Scientist: What is the target here, and what does the starting nanobody look like?

Colleague: The target is SecB, a protein-export protein from Pseudomonadota. It is a bacterial chaperone that helps keep newly made proteins ready for export.
Target sequence: MSDPDPRADGVAQPGEDPNAPEFSLQSVYLKDCSFEAPRGPRIQGEWNPQIGLDLNTASEAVSPEMREIVLTVSITAKIGDNTAFLVEVQQAGLFGVRNLNEDEYRRAVAAVAPAVLFPYARANIANLVTQGGFPQLLLPPVNFDALYMRSLADAAATSQQADQAPPALNS
Starting nanobody: EVQLVESGGGLVQTGGSLRLSCTASGSISRFYNIGWYRQVPGTQYELVAGIFGDDLKEYEDSVKGRFTISRDNAKNTLYLQMNSLKPEDTGMYYCAGRDRETGADSWGQGTQVTVSS

Scientist: Which part of SecB does the nanobody face?

Colleague: A mixed surface. Strand residues Ala61, Val62 and Ser63 run into a loop with Pro64 and Glu65. Nearby lie Pro18 and Asn19, the stretch from Val97 to Asn101, and a helix carrying Glu102 and Tyr105. Two target arginines, Arg67 and Arg98, add positive charge. The complexes and the verdicts on binding alike are computed from models, not measured.

Scientist: The first candidate combines three replacements: Asp54→Ser in CDR2, with Arg98→Lys and Glu101→Tyr in CDR3. How does it do?

Colleague: Computed binding goes down sharply, so the starting design stays the running best. The binder's Arg98 had the most to lose: its side chain hydrogen-bonds to the backbone of target Pro18 and forms a salt bridge with target Glu65, though it also sits near the target's own Arg98. Asp54 only grazes target Asn101, and Glu101 has no steady contact. With the replacements, the model finds no placement it trusts. Lysine keeps the positive charge, so charge alone doesn't explain the drop, and the three effects can't be separated.

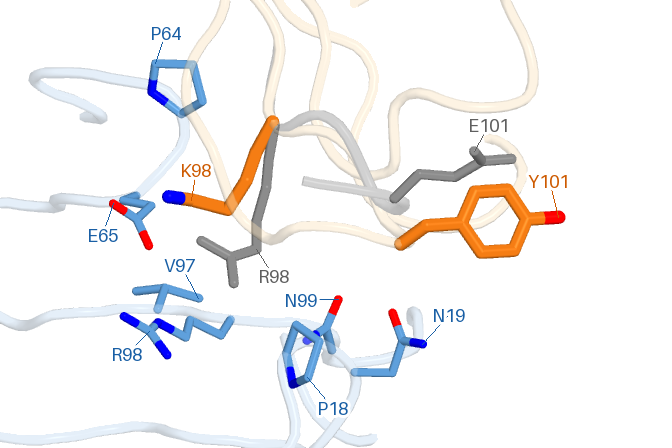
Arg98→Lys and Glu101→Tyr in the binder, with old side chains gray, new ones orange and target residues, including Pro18, Glu65 and Arg98, blue. In every panel, a dashed line is a polar contact in that particular model; the description keeps to bonds found in a majority of the models.

Scientist: Next is a single replacement in CDR2, Leu56→Phe. Does the ring help?

Colleague: It is predicted to bind about as well as before, and it isn't carried forward. Leu56 rests against target Glu102 and Arg106; Phe56 keeps both and adds Tyr105. Elsewhere, the binder's Arg98 loses its hydrogen bond to the Pro18 backbone. Perhaps the added aromatic contact and that loss offset each other.

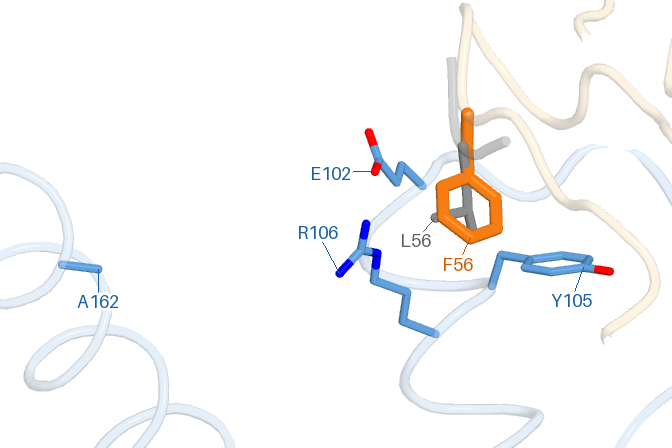
Leu56→Phe in the binder, beside target residues Glu102, Tyr105 and Arg106.

Scientist: And Leu56→Trp, at the same position?

Colleague: This one outperforms the running best in silico and replaces it. Trp56 lies against target Glu102 and Tyr105, giving up Arg106. There are costs elsewhere: the binder's Phe52 no longer touches Tyr105, and its Arg98 again loses the hydrogen bond to Pro18. A likely reason for the gain is tryptophan's larger aromatic surface, which can cover more of Tyr105.

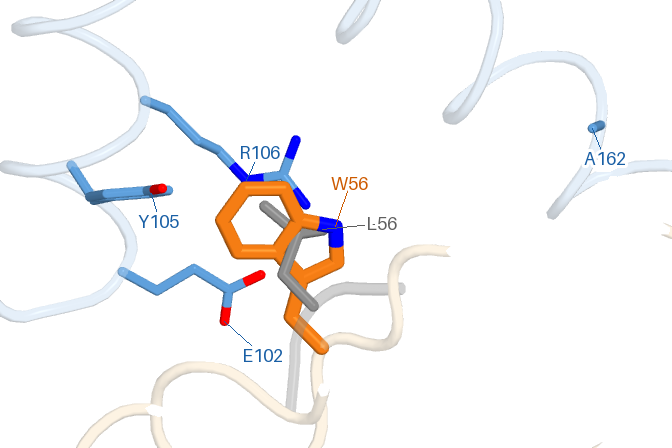
Leu56→Trp in the binder, beside target residues Glu102, Tyr105 and Arg106.

Scientist: Now CDR3, with Trp56 in place. What does Gly97→Tyr do?

Colleague: It is far less likely to bind, by the model, and is dropped. Gly97 makes only slight contact with target Pro64, and no trustworthy pose emerges with tyrosine there. The inference is size: glycine has no side chain, and a large ring may not fit.

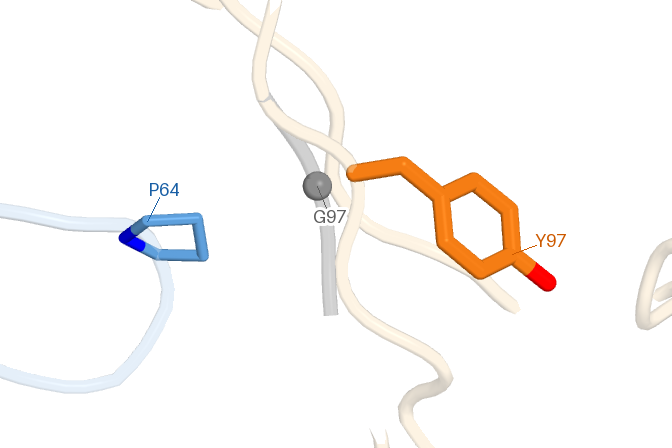
Gly97→Tyr in the binder, beside target residue Pro64.

Scientist: Another candidate joins Tyr32→His and Asn33→Asp in CDR1 to Gly97→Pro in CDR3. What happens?

Colleague: A large predicted loss, so the running best stands. Before the change, Tyr32 covers target Asn99 and Leu100 and hydrogen-bonds to the Leu100 backbone, while the side chain of Asn33 hydrogen-bonds to the Pro64 backbone. The model offers no reliable pose to show what replaces these contacts. Any of the three could be responsible.

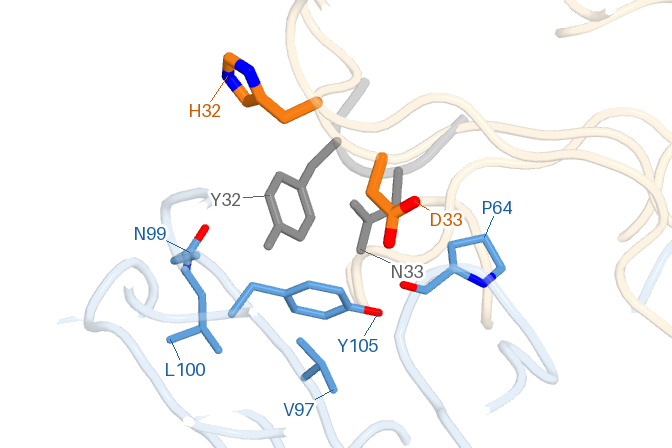
Tyr32→His and Asn33→Asp in the binder, near target residues Pro64, Asn99 and Leu100.

Scientist: Take position 32 alone, then: Tyr32→Pro.

Colleague: Computed binding falls steeply, and the replacement is rejected. Here the change is isolated, so the loss belongs to position 32. Proline has neither the aromatic ring that covers Asn99 and Leu100 nor a polar group to reach the Leu100 backbone, which probably explains much of it.

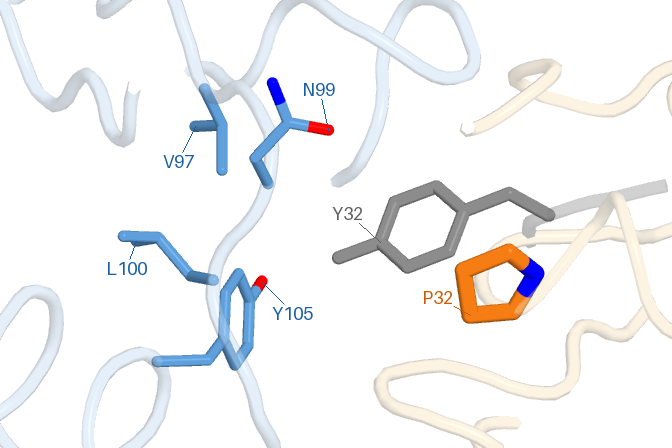
Tyr32→Pro in the binder, near target residues Asn99, Leu100 and Tyr105.

Scientist: What about Gly103→Phe, further along CDR3?

Colleague: It underperforms badly in silico, and the running best is unchanged. Gly103 has no steady contact with the target, so lost contacts don't account for the result. Phenylalanine's bulk may be the problem, but that is only an inference.

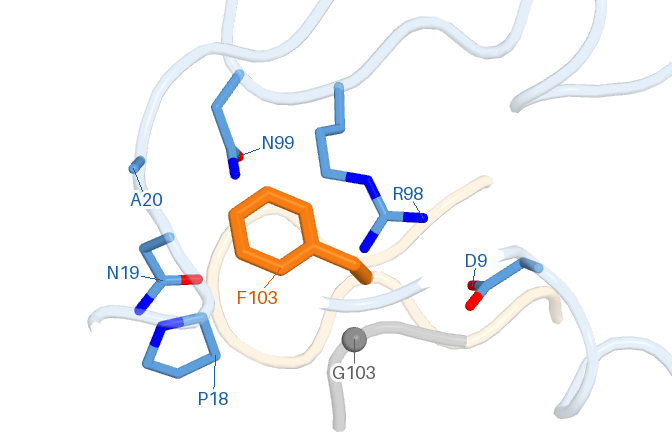
Gly103→Phe in the binder, near target residues Pro18, Asn19 and Arg98.

Scientist: Back to position 98, now by itself: Arg98→Gln.

Colleague: It is predicted to bind much worse, and is not kept. In the running best, the binder's Arg98 rests against the target's Arg98, two positive charges side by side. Neutral glutamine should ease that repulsion, yet no convincing pose appears. The contacts don't explain why.

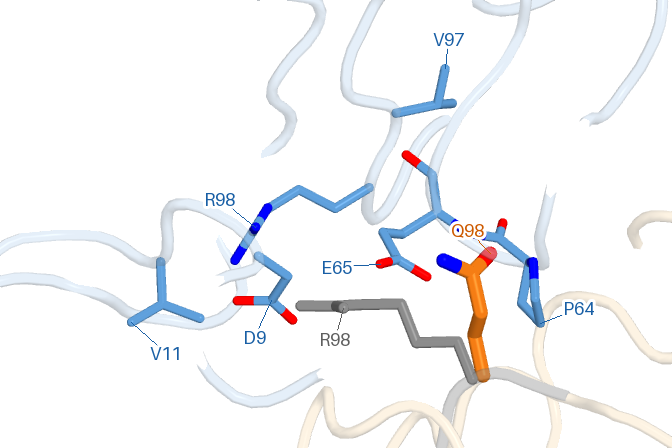
Arg98→Gln in the binder, near target residues Pro64, Glu65 and Arg98.

Scientist: Then three together: Tyr32→Phe, Phe52→Lys and Asp105→Leu, spanning all three CDRs.

Colleague: There is essentially no change in computed binding, and the trio isn't carried forward. The nanobody settles in a different pose. Phe32 now meets target Asn101, Glu102 and Tyr105 instead of Asn99 and Leu100. Lys52 trades contact with Ala61 for hydrogen bonds to Ser59, but lies near the like charge of Arg67. Leu105 still touches Pro64 and Glu65, as Asp105 did. With the pose shifted, no single replacement can be judged.

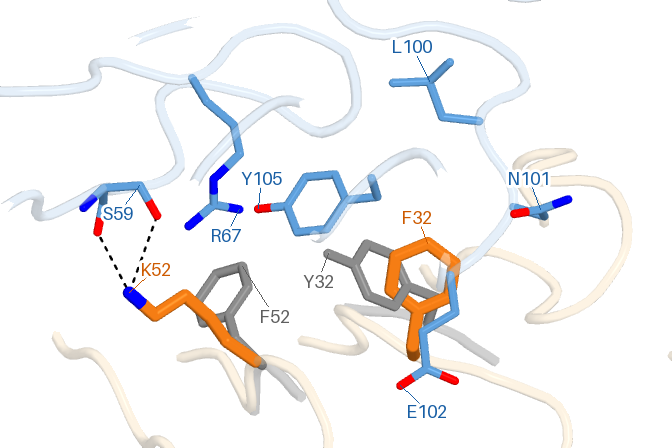
Tyr32→Phe and Phe52→Lys in the binder, near target residues Ser59, Arg67, Asn101 and Tyr105.

Scientist: Asp105→Phe, on its own?

Colleague: A large predicted loss, so Asp105 stays. It touches target Pro64 and Glu65, with its negative charge close to that of Glu65. Phenylalanine removes the like charge, yet the model has no dependable pose for it. Its size may outweigh any relief from repulsion.

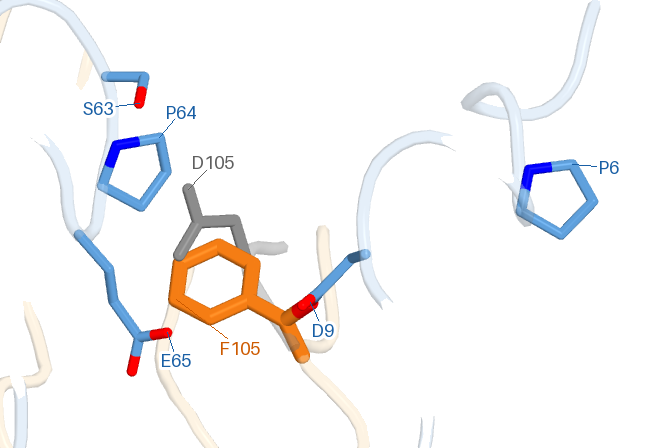
Asp105→Phe in the binder, near target residues Ser63, Pro64 and Glu65.

Scientist: Position 98 again, this time Arg98→Tyr.

Colleague: Computed binding goes up, and this becomes the running best. Tyr98 hydrogen-bonds to the backbone of target Pro18 and to the target's Arg98, and lies against Glu65 and Arg98. Tyrosine probably suits this spot because it is aromatic, can hydrogen-bond and adds no positive charge beside the target's arginine. Glutamine is neutral and polar too, but has no ring.

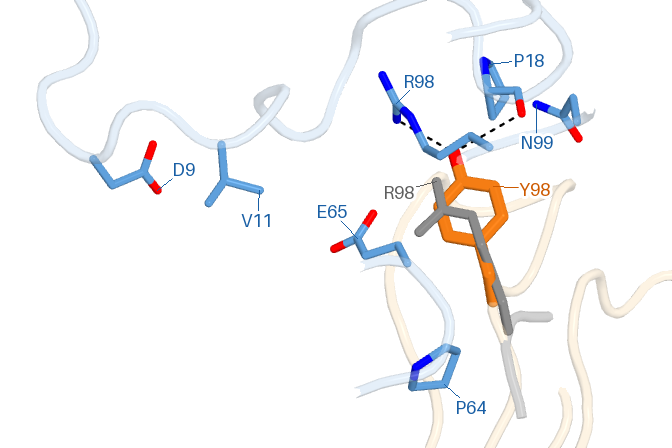
Arg98→Tyr in the binder, near target residues Pro18, Glu65 and Arg98.

Scientist: What if Tyr98→Arg reverses that, together with Tyr32→Val and Gly97→Ala?

Colleague: The combination is less likely to bind, by the model, and the running best holds. Arg98 regains a salt bridge with target Glu65 and keeps the hydrogen bond to the Pro18 backbone, but again sits near the target's Arg98. Val32 loses all steady contact, where Tyr32 had covered Arg98, Asn99 and Leu100. Ala97 touches Pro64 as lightly as glycine did. Losing the ring at 32 plausibly contributes, though the replacements aren't separated.

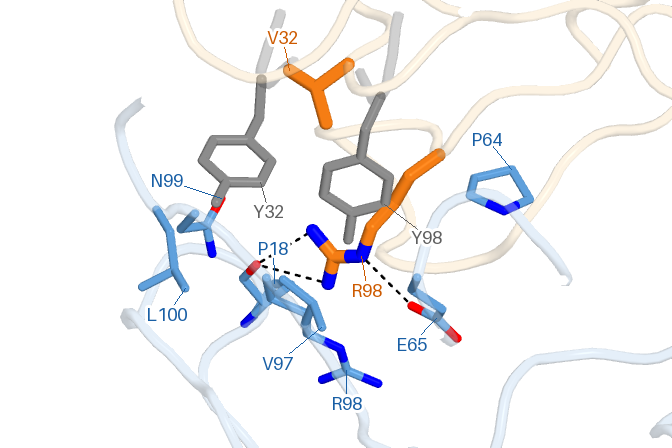
Tyr98→Arg and Tyr32→Val in the binder, near target residues Pro18, Glu65, Arg98 and Leu100.

Scientist: And Tyr98→Glu alone?

Colleague: It is predicted to bind far worse, and Tyr98 remains. Glutamate could in principle attract the target's Arg98, but it would also bring a negative charge towards Glu65. That repulsion is a possible reason; the model gives no reliable pose to check it against.

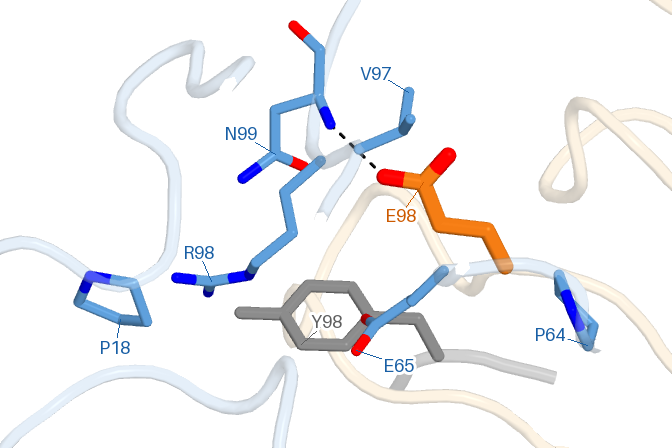
Tyr98→Glu in the binder, near target residues Pro18, Glu65 and Arg98.

Scientist: In CDR2, how does Glu58→Trp fare?

Colleague: It falls far behind the running best in silico and is discarded. Glu58 forms a salt bridge with target Arg67. Tryptophan carries no charge to pair with that arginine, which likely matters here, and no trusted pose remains.

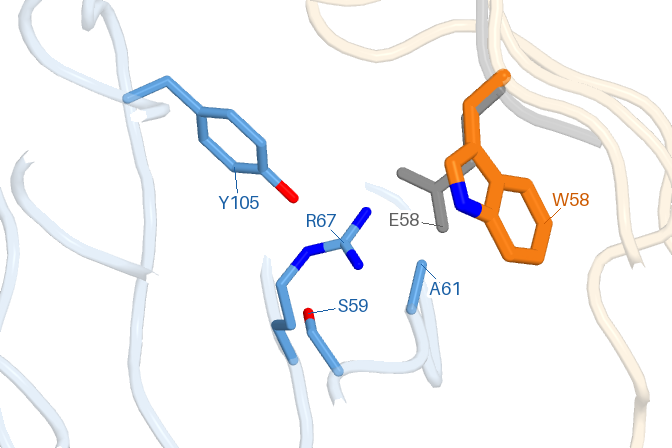
Glu58→Trp in the binder, near target residues Ala61, Arg67 and Tyr105.

Scientist: One more combination: Tyr32→Trp and Asn33→Ser in CDR1, with Asp55→Ser in CDR2.

Colleague: A predicted gain, and all three are carried forward. Trp32 keeps the hydrogen bond to the Leu100 backbone and the contacts with target Arg98, Asn99 and Leu100, and adds Val97. Ser33 keeps the hydrogen bond to the Pro64 backbone but no longer rests against that proline. Residue 55 has no steady contact before or after. Elsewhere, Trp56 gains Asn101 and Tyr98 gains Pro64. The wider ring at 32 may help, but the credit can't be divided.

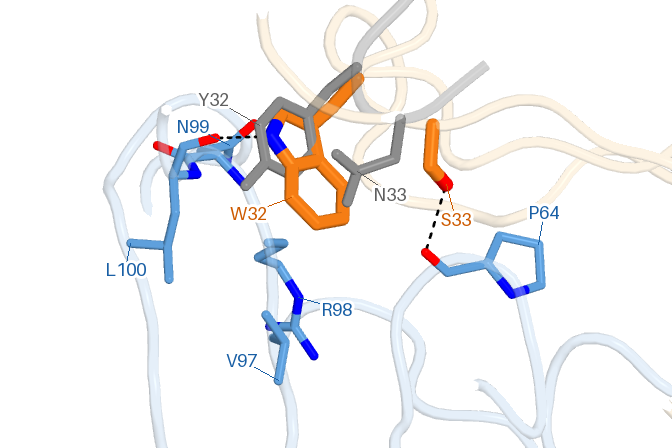
Tyr32→Trp and Asn33→Ser in the binder, near target residues Pro64, Val97, Asn99 and Leu100.

Scientist: So which design ends up best?

Colleague: That last one. It carries Tyr32→Trp, Asn33→Ser, Asp55→Ser, Leu56→Trp and Arg98→Tyr, and its computed binding is far better than the starting design's. Confidence in the modelled interface is only moderate, and whether it really binds is unknown.
Final nanobody: EVQLVESGGGLVQTGGSLRLSCTASGSISRFWSIGWYRQVPGTQYELVAGIFGDSWKEYEDSVKGRFTISRDNAKNTLYLQMNSLKPEDTGMYYCAGYDRETGADSWGQGTQVTVSS

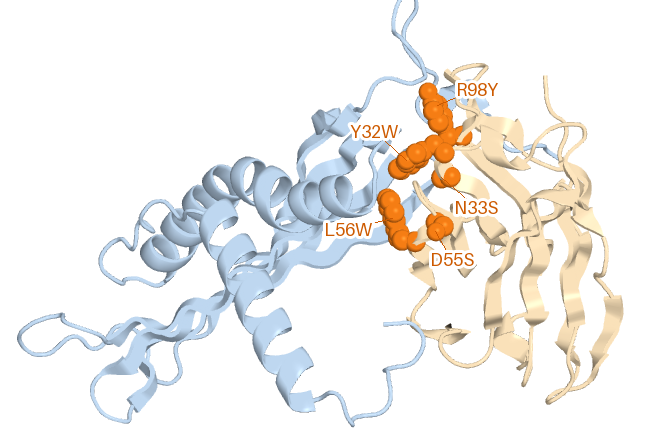
The whole final complex, with the target pale blue, the binder pale orange and the side chains that differ from the start shown as orange spheres.

Scientist: What, then, does this target want from a binder?

Colleague: The predictions favor aromatic side chains at three binder positions. At 56, tryptophan beats leucine against target Glu102 and Tyr105, while phenylalanine only matches it. At 98, tyrosine beats arginine between Pro18, Glu65 and the target's Arg98; glutamine and glutamate alone do badly, as does lysine in a combination. At 32, a large ring that also hydrogen-bonds to the Leu100 backbone looks best. Proline clearly fails there, but the evidence for tryptophan over tyrosine comes from a combination.

Scientist: And the positions to leave alone?

Colleague: Keep Glu58 for its salt bridge with target Arg67. At 33, favor a small polar residue that reaches the Pro64 backbone; asparagine and serine both do, while aspartate appears only in a failed combination. Avoid large aromatics at Gly97, Gly103 and Asp105, where each one tried alone brings a large predicted loss. Leucine at 105 is tolerated only alongside other changes, in a shifted pose, so that lesson stays tentative.